# Nanobody variants against an Arcanobacterium PTS IIB component

The target was the N-acetylglucosamine-specific IIB component of the PTS system from Arcanobacterium, or possibly one domain of it.

Target sequence: MKLFADEVVLGLGGRDNVLEVTPAYTRIRVEVASLALVNEDLLRAAGAIGIVRQKGHVHLIIGSQANELAEQLSASCVSLRTDSRSLR

Starting nanobody, numbered sequentially along the chain: QVQLQESGGGLVQPGGSLRLSCAASGFDFSSRVMYWVRQAPEKGLEWVSTIHSSGDQTYYKDSVKGRFTVSRDNAKNTLYLQMNSLKPEDAAQYYCATRDTSVVNGEYYRGQGTQVTVSS

Backbone model:
Amino acid sequence: MKLFADEVVLGLGGRDNVLEVTPAYTRIRVEVASLALVNEDLLRAAGAIGIVRQKGHVHLIIGSQANELAEQLSASCVSLRTDSRSLR
Amino acid sequence: QVQLQESGGGLVQPGGSLRLSCAASGFDFSSRVMYWVRQAPEKGLEWVSTIHSSGDQTYYKDSVKGRFTVSRDNAKNTLYLQMNSLKPEDAAQYYCATRDTSVVNGEYYRGQGTQVTVSS
Repeated sequence: MKLFADEVVLGLGGRDNVLEVTPAYTRIRVEVASLALVNEDLLRAAGAIGIVRQKGHVHLIIGSQANELAEQLSASCVSLRTDSRSLR
Repeated sequence: QVQLQESGGGLVQPGGSLRLSCAASGFDFSSRVMYWVRQAPEKGLEWVSTIHSSGDQTYYKDSVKGRFTVSRDNAKNTLYLQMNSLKPEDAAQYYCATRDTSVVNGEYYRGQGTQVTVSS
């Protein structure tokens, strides 16, 4: 099964909302700027098995493709996090 | 069992419009989230749009937002993609798709696709 990284990024609130992505086995931990921008319905439609909200981040349960998805998200999002403003 | 058949592709000039249709059968179309995806030669499959079962929530890839409109007619078991202001980069085989809901992280079912060609 294949999750589309672009759809997942939209569900996570857009590229600017994604600060860091860390895979762990079948899950990815995504640090976000705002949990309010996370669209759980779209993430489930994109193929997330489960979604757990915690302060400052969300865990997506993805399954066996978690590492591949985390690499794709990191490649597309991480260069845009807060460093346009080192010091906000 | 799931059957999806796309139609409406063709050759169009840049800036032109096309309306794609997808006839669905073999499943409860009105209860399913539907997708448009596309594939250009020598490229991977690319997500284009998502529409929820009632049709009231729609989502688009950034590069097509404002130009493409996804819609559905649940009474006719038909999914649509209105494509306006077409660009050469939109040229691709377009597929409608839905997920296999009988398994977790199920594969997409998709049709044979319909070709969209944009020539300058």

All structures and outcomes here were computed from models of the binding interface, and none was measured.

## Positions in CDR3 and CDR2

The first candidate carried G106E in the binder's CDR3. Its parent, the starting nanobody, could not be placed reliably on the target, so Gly106 had no assignable partners. With this change, the complex was predicted to be less stable. The variant's placement was also uncertain, leaving no contacts to explain the drop, and the parent stayed.

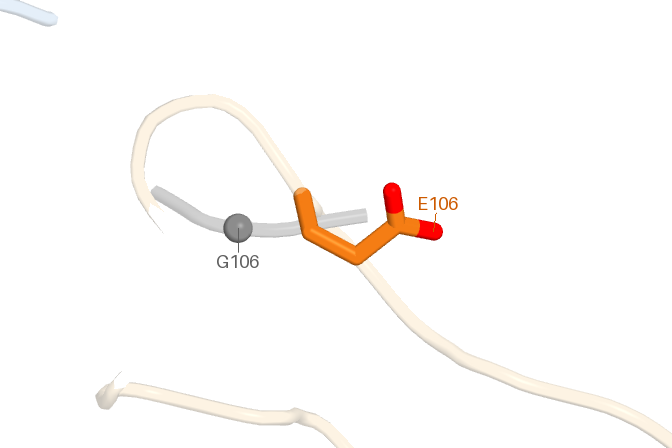
G106E, with the parent laid onto the variant's pose, the old side chain gray and the new one orange; target residues, blue in close-ups, are too distant to be drawn. The close-ups each come from a single predicted structure, whose polar contacts are dashed; some don't hold up in repeat predictions, and the text doesn't count them.

Y59L replaced a CDR2 tyrosine, also without known partners, with leucine. What this variant did to predicted binding was reduce it. Leucine kept a hydrophobic side chain but gave up the ring and hydroxyl. Without a dependable complex, there was no telling which loss mattered.

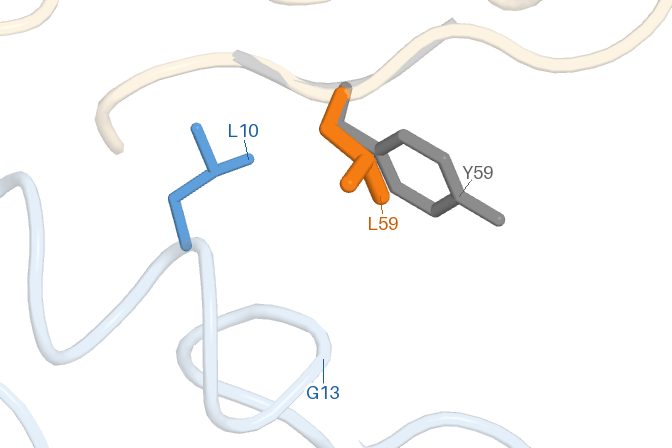
Y59L near target Leu10 and Gly13, with the parent laid onto the variant's pose.

T101D put a negative charge in CDR3, where the contacts of Thr101 were unknown. Introduced into the binder, it gave a lower predicted affinity than the parent's. No credible binding mode emerged, so the cause remained open.

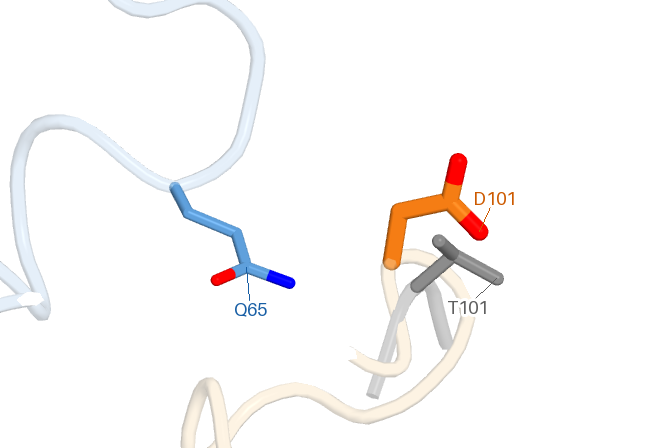
T101D near target Gln65, with the parent overlaid on the variant's pose.

Y59S returned to the binder's Tyr59, still without assigned partners, and substituted a small polar residue. The modelled complex came out less stable than the parent's, and its geometry remained unresolved. Taken with the leucine result, this hinted that neither a hydroxyl nor hydrophobicity alone could stand in for tyrosine. The starting sequence remained the parent.

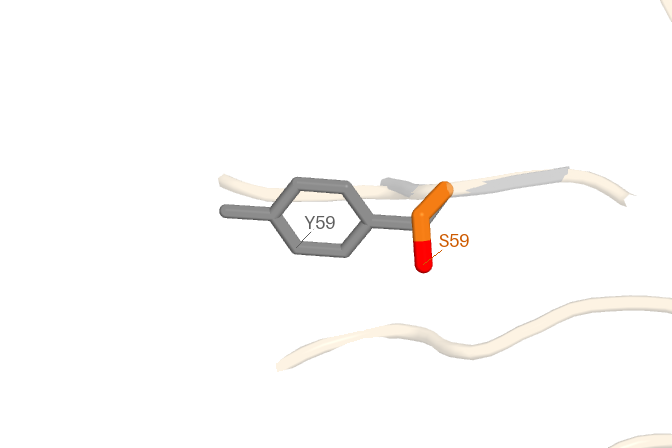
Y59S, with the parent overlaid on the variant's pose and no target residue close enough to draw.

## CDR1 and its neighbouring loops

V33Y exchanged a small branched residue in CDR1 for an aromatic one; Val33 had no contacts that could be trusted. The effect on predicted binding was a large improvement. The nanobody now took up a defined position, with Tyr33 resting against Ala45 in a target helix. An alanine leaves a shallow patch on a helix surface, and a broad ring plausibly covered it where valine was too short. This candidate became the parent.

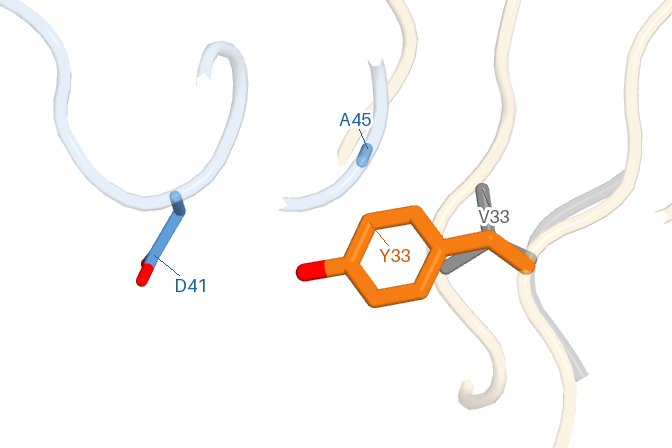
V33Y beside target Asp41 and Ala45.

R99Y altered the binder's Arg99 in CDR3, which hydrogen-bonded to the backbone of target Lys2, Ala45 and Ala46. The change left computed affinity severely compromised, and the variant could no longer be positioned reliably. Arginine can donate hydrogen bonds in several directions from the end of a flexible chain, which suits backbone carbonyls. Tyrosine's hydroxyl probably could not link the same segments.

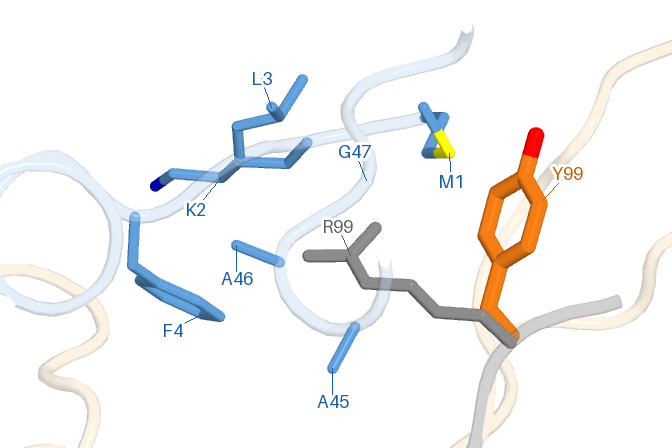
R99Y laid onto the parent's pose, among target Met1 to Phe4 and Ala45 to Gly47.

Y59A trimmed the binder's Tyr59, which in this parent lay against target Leu10 and Leu42. With alanine there, the complex was expected to be far less stable. The defined binding mode disappeared, likely because a methyl group could not span leucines from separate helical stretches. The V33Y design remained the parent.

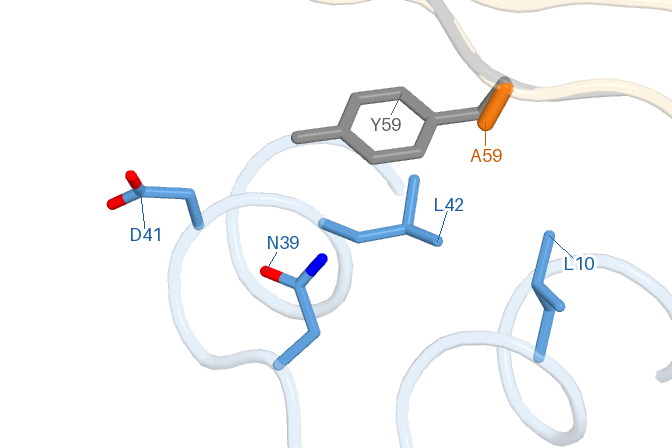
Y59A laid onto the parent's pose, with target Leu10, Asn39, Asp41 and Leu42.

## The surface around target Ala45 and Leu42

T101F placed a ring in CDR3, where Thr101 made no lasting contact with the target. Relative to the parent, this variant improved predicted binding. Phe101 settled against target Ala45, and the binder's Tyr35 gained packing on the same residue. The likely benefit was fuller burial of a nonpolar patch, something neither threonine nor the earlier aspartate would offer. V33Y+T101F went forward as the parent.

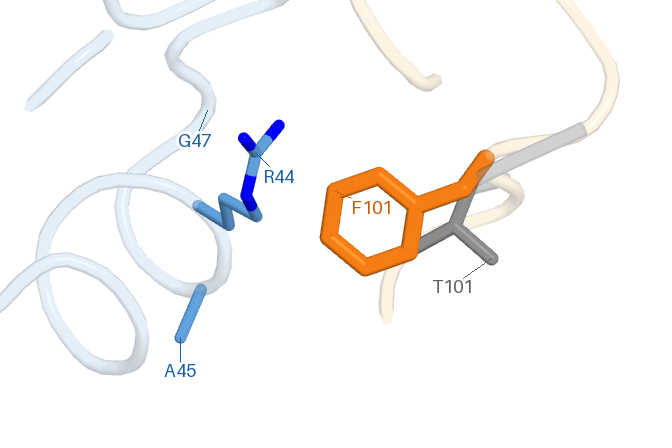
T101F beside target Arg44, Ala45 and Gly47.

R99M changed the binder's Arg99, which now leaned on target Met1 while still bonding to the backbone of Lys2, Ala45 and Ala46. Once introduced, it gave a much weaker modelled affinity, with no trustworthy arrangement of the complex. Methionine is long and flexible but has no side-chain hydrogen-bond donor, suggesting that reach and packing were not enough here.

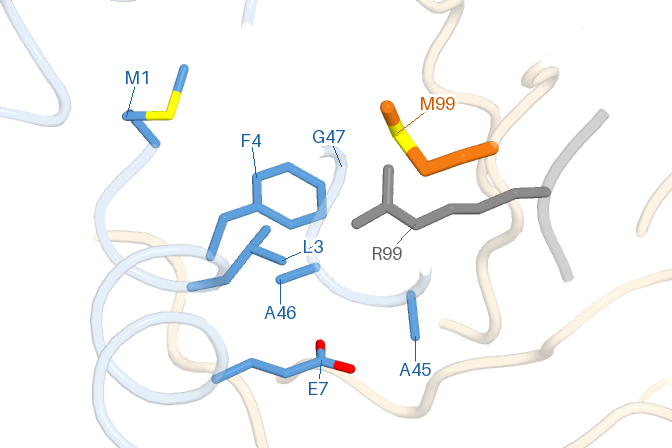
R99M among target Met1, Leu3, Phe4, Glu7 and Ala45 to Gly47.

R99Y was then tried in the parent containing Phe101, replacing the same arginine with its Met1 packing and backbone bonds. The resulting complex was predicted to be far less stable, and its orientation became uncertain. The added packing around target Ala45 apparently could not make up for the arginine.

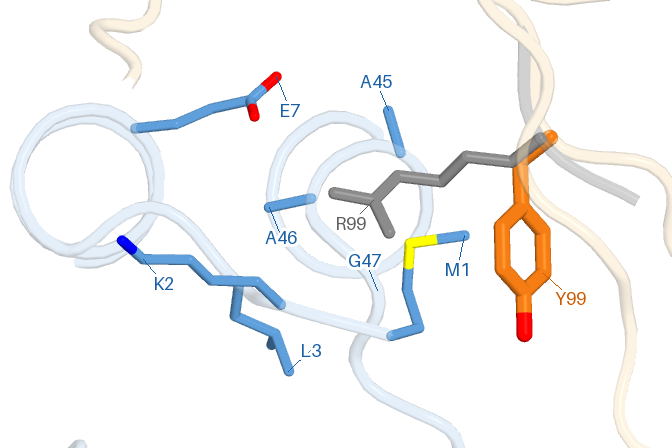
R99Y overlaid on the parent's pose, with target Met1 to Leu3, Glu7 and Ala45 to Gly47.

Y33R swapped the CDR1 ring that covered target Ala45 for a long, positively charged side chain. Predicted binding fell sharply, and no clear docking position remained. Since valine had also fared poorly here, the position seemed to need a broad, flat surface, which arginine's length did not replace.

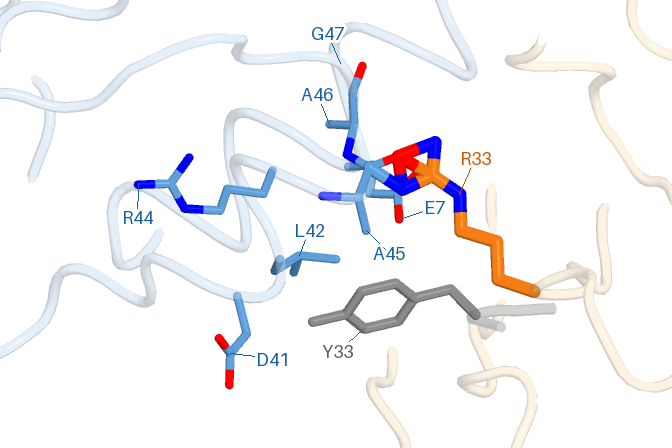
Y33R with target Glu7, Asp41, Leu42 and Arg44 to Gly47.

Y59V put a branched hydrophobic residue in place of the binder tyrosine that contacted target Leu10 and Leu42. This gave a greatly reduced computed affinity and an unsettled binding mode. Leucine, serine, alanine and valine had each lost to tyrosine in their respective parents, consistent with a need for its reach and ring, and perhaps its hydroxyl too. The parent was still V33Y+T101F.

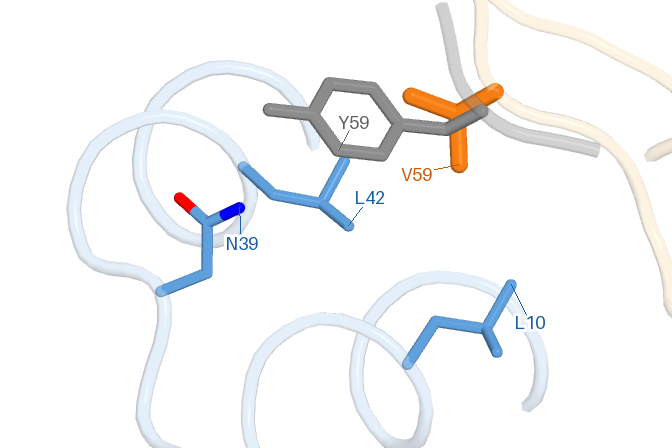
Y59V beside target Leu10, Asn39 and Leu42.

## The loops facing target Asp41 and Met1

H52L changed a CDR2 histidine that only grazed target Asp41. With leucine in the binder, the complex was predicted to be far more stable. Leu52 made just glancing contact with target Asp41 and Ala45, so the contacts did not explain a gain of this size. Possibly a nonpolar side chain was cheaper to shield from water, or it helped neighbouring binder residues sit well. V33Y+H52L+T101F became the parent.

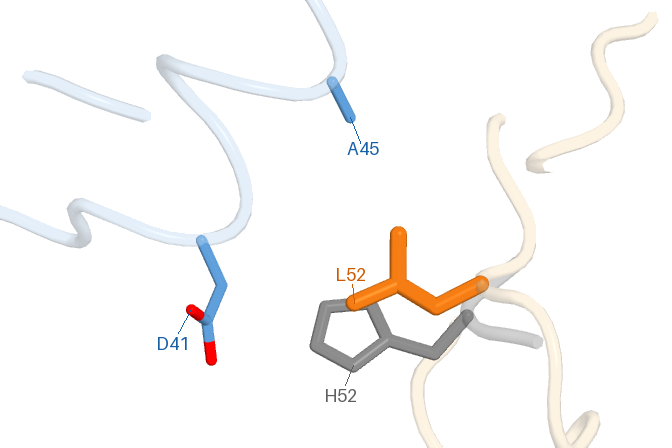
H52L beside target Asp41 and Ala45.

L52R replaced that leucine, with its light touch on target Asp41 and Ala45, with arginine. What this did to modelled binding was reduce it greatly. Arg52 formed a salt bridge with target Asp41, but the binder's Trp47 lost its hydrogen bond to target Glu7. Accommodating the longer side chain may have shifted the interface, and a surface salt bridge often repays little of the cost of stripping water from its charges. Leu52 was kept.

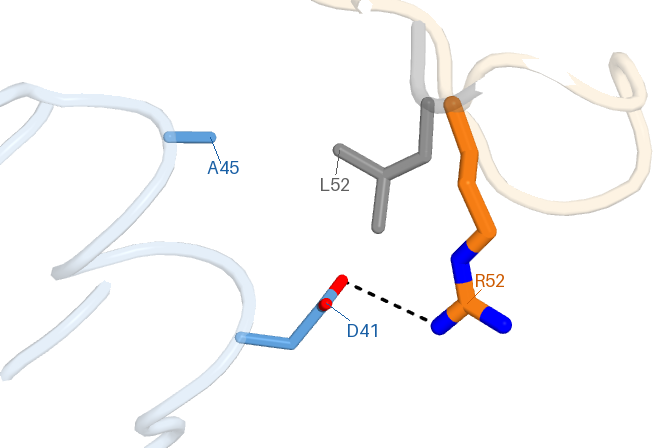
L52R with target Asp41 and Ala45.

R99N substituted a short amide for the binder's Arg99, which in this parent bonded to the backbone of target Lys2 and Ala46. Predicted affinity was heavily compromised, and the nanobody lost its well-defined placement. Asparagine can donate hydrogen bonds but probably could not reach. Together with tyrosine and methionine, it suggested that the site needed both arginine's length and its guanidinium group.

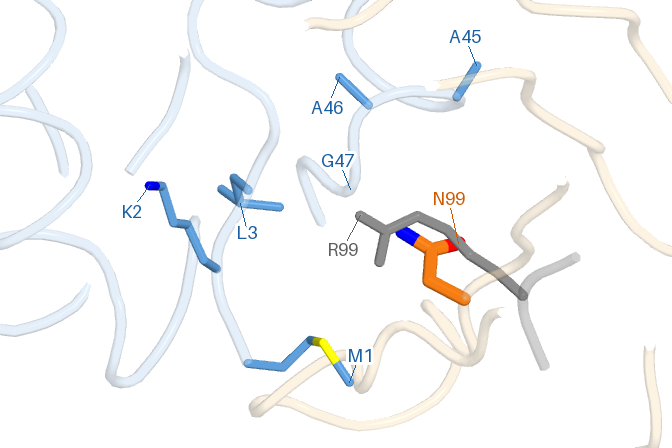
R99N among target Met1 to Leu3 and Ala45 to Gly47.

L52V shortened the CDR2 leucine that skimmed target Asp41 and Ala45, while keeping it nonpolar. With this change, the complex was expected to be much less stable. Val52 had no persistent target contact, and the binder's Thr50 no longer packed against target Leu42. Alongside histidine and arginine, this implied that size and shape mattered here as well as hydrophobicity. The parent stayed.

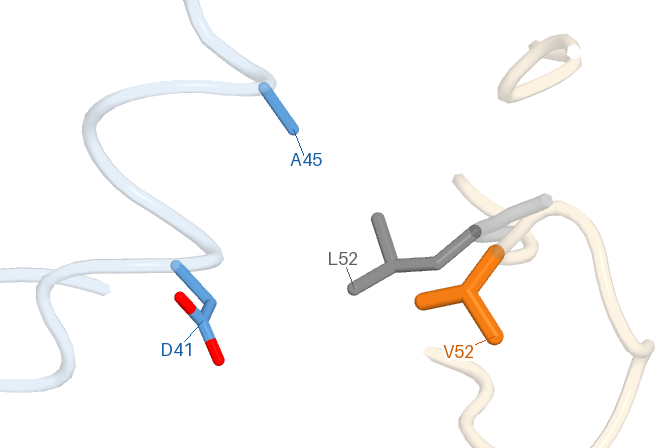
L52V near target Asp41 and Ala45.

N105F enlarged a CDR3 asparagine that lay just within reach of target Met1, Ile49, Ile62 and Gly63. The variant did essentially nothing to predicted binding. Phe105 did pack against target Met1, Ile49 and Gly63, so the contacts alone did not account for the tie. Perhaps a cost in loop conformation offset the packing. The change was not carried forward.

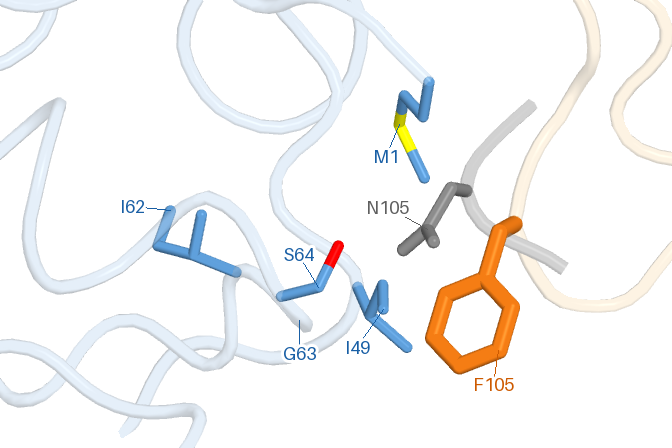
N105F with target Met1, Ile49, Ile62, Gly63 and Ser64.

## The interface as a whole

The best design overall was V33Y+H52L+T101F. It was predicted to bind far better than the starting nanobody, and its interface was modelled with confidence.

Final sequence: QVQLQESGGGLVQPGGSLRLSCAASGFDFSSRYMYWVRQAPEKGLEWVSTILSSGDQTYYKDSVKGRFTVSRDNAKNTLYLQMNSLKPEDAAQYYCATRDFSVVNGEYYRGQGTQVTVSS

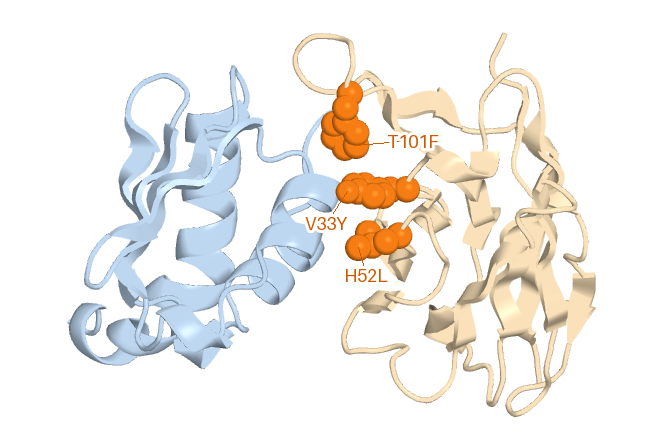
The whole final complex, with the target pale blue, the binder pale orange and the side chains that differ from the start as orange spheres.

The predictions favored aromatic cover over target Ala45, supplied by the binder's Tyr33, Tyr35 and Phe101, with Tyr35 also hydrogen-bonding to that residue's backbone. They favored arginine at binder position 99 to link the backbone of target Lys2 and Ala46. At position 59 they preferred tyrosine, which in the final model lay across target Leu10, Asn39 and Leu42 and hydrogen-bonded to Asn39. At position 52, leucine was the best residue tried, despite its faint direct contact.

Other binder residues, many in the framework, completed the modelled interface, although no candidate tested them. Val37, Leu45, Trp47 and Tyr108 gathered around target Phe4, and Tyr108 also met target Met1. The binder's Trp47 and Thr50 hydrogen-bonded to target Glu7. Its Lys61 formed a salt bridge with target Asp6, while its Glu46 sat close to that same negative charge, a possible source of repulsion.

The predictions argued against smaller side chains at binder position 59, valine or arginine at 33 or 52, and every replacement tried for Arg99. Acidic residues at 101 and 106 also fared worse, though only in a parent whose placement was uncertain. Extra contacts were not enough in themselves, as the salt bridge at 52 and the ring at 105 showed. The favored binder combined rings over the target's nonpolar patches, a long hydrogen-bond donor for its backbone, and a medium-sized hydrophobic residue at 52 that left the neighbouring contacts intact.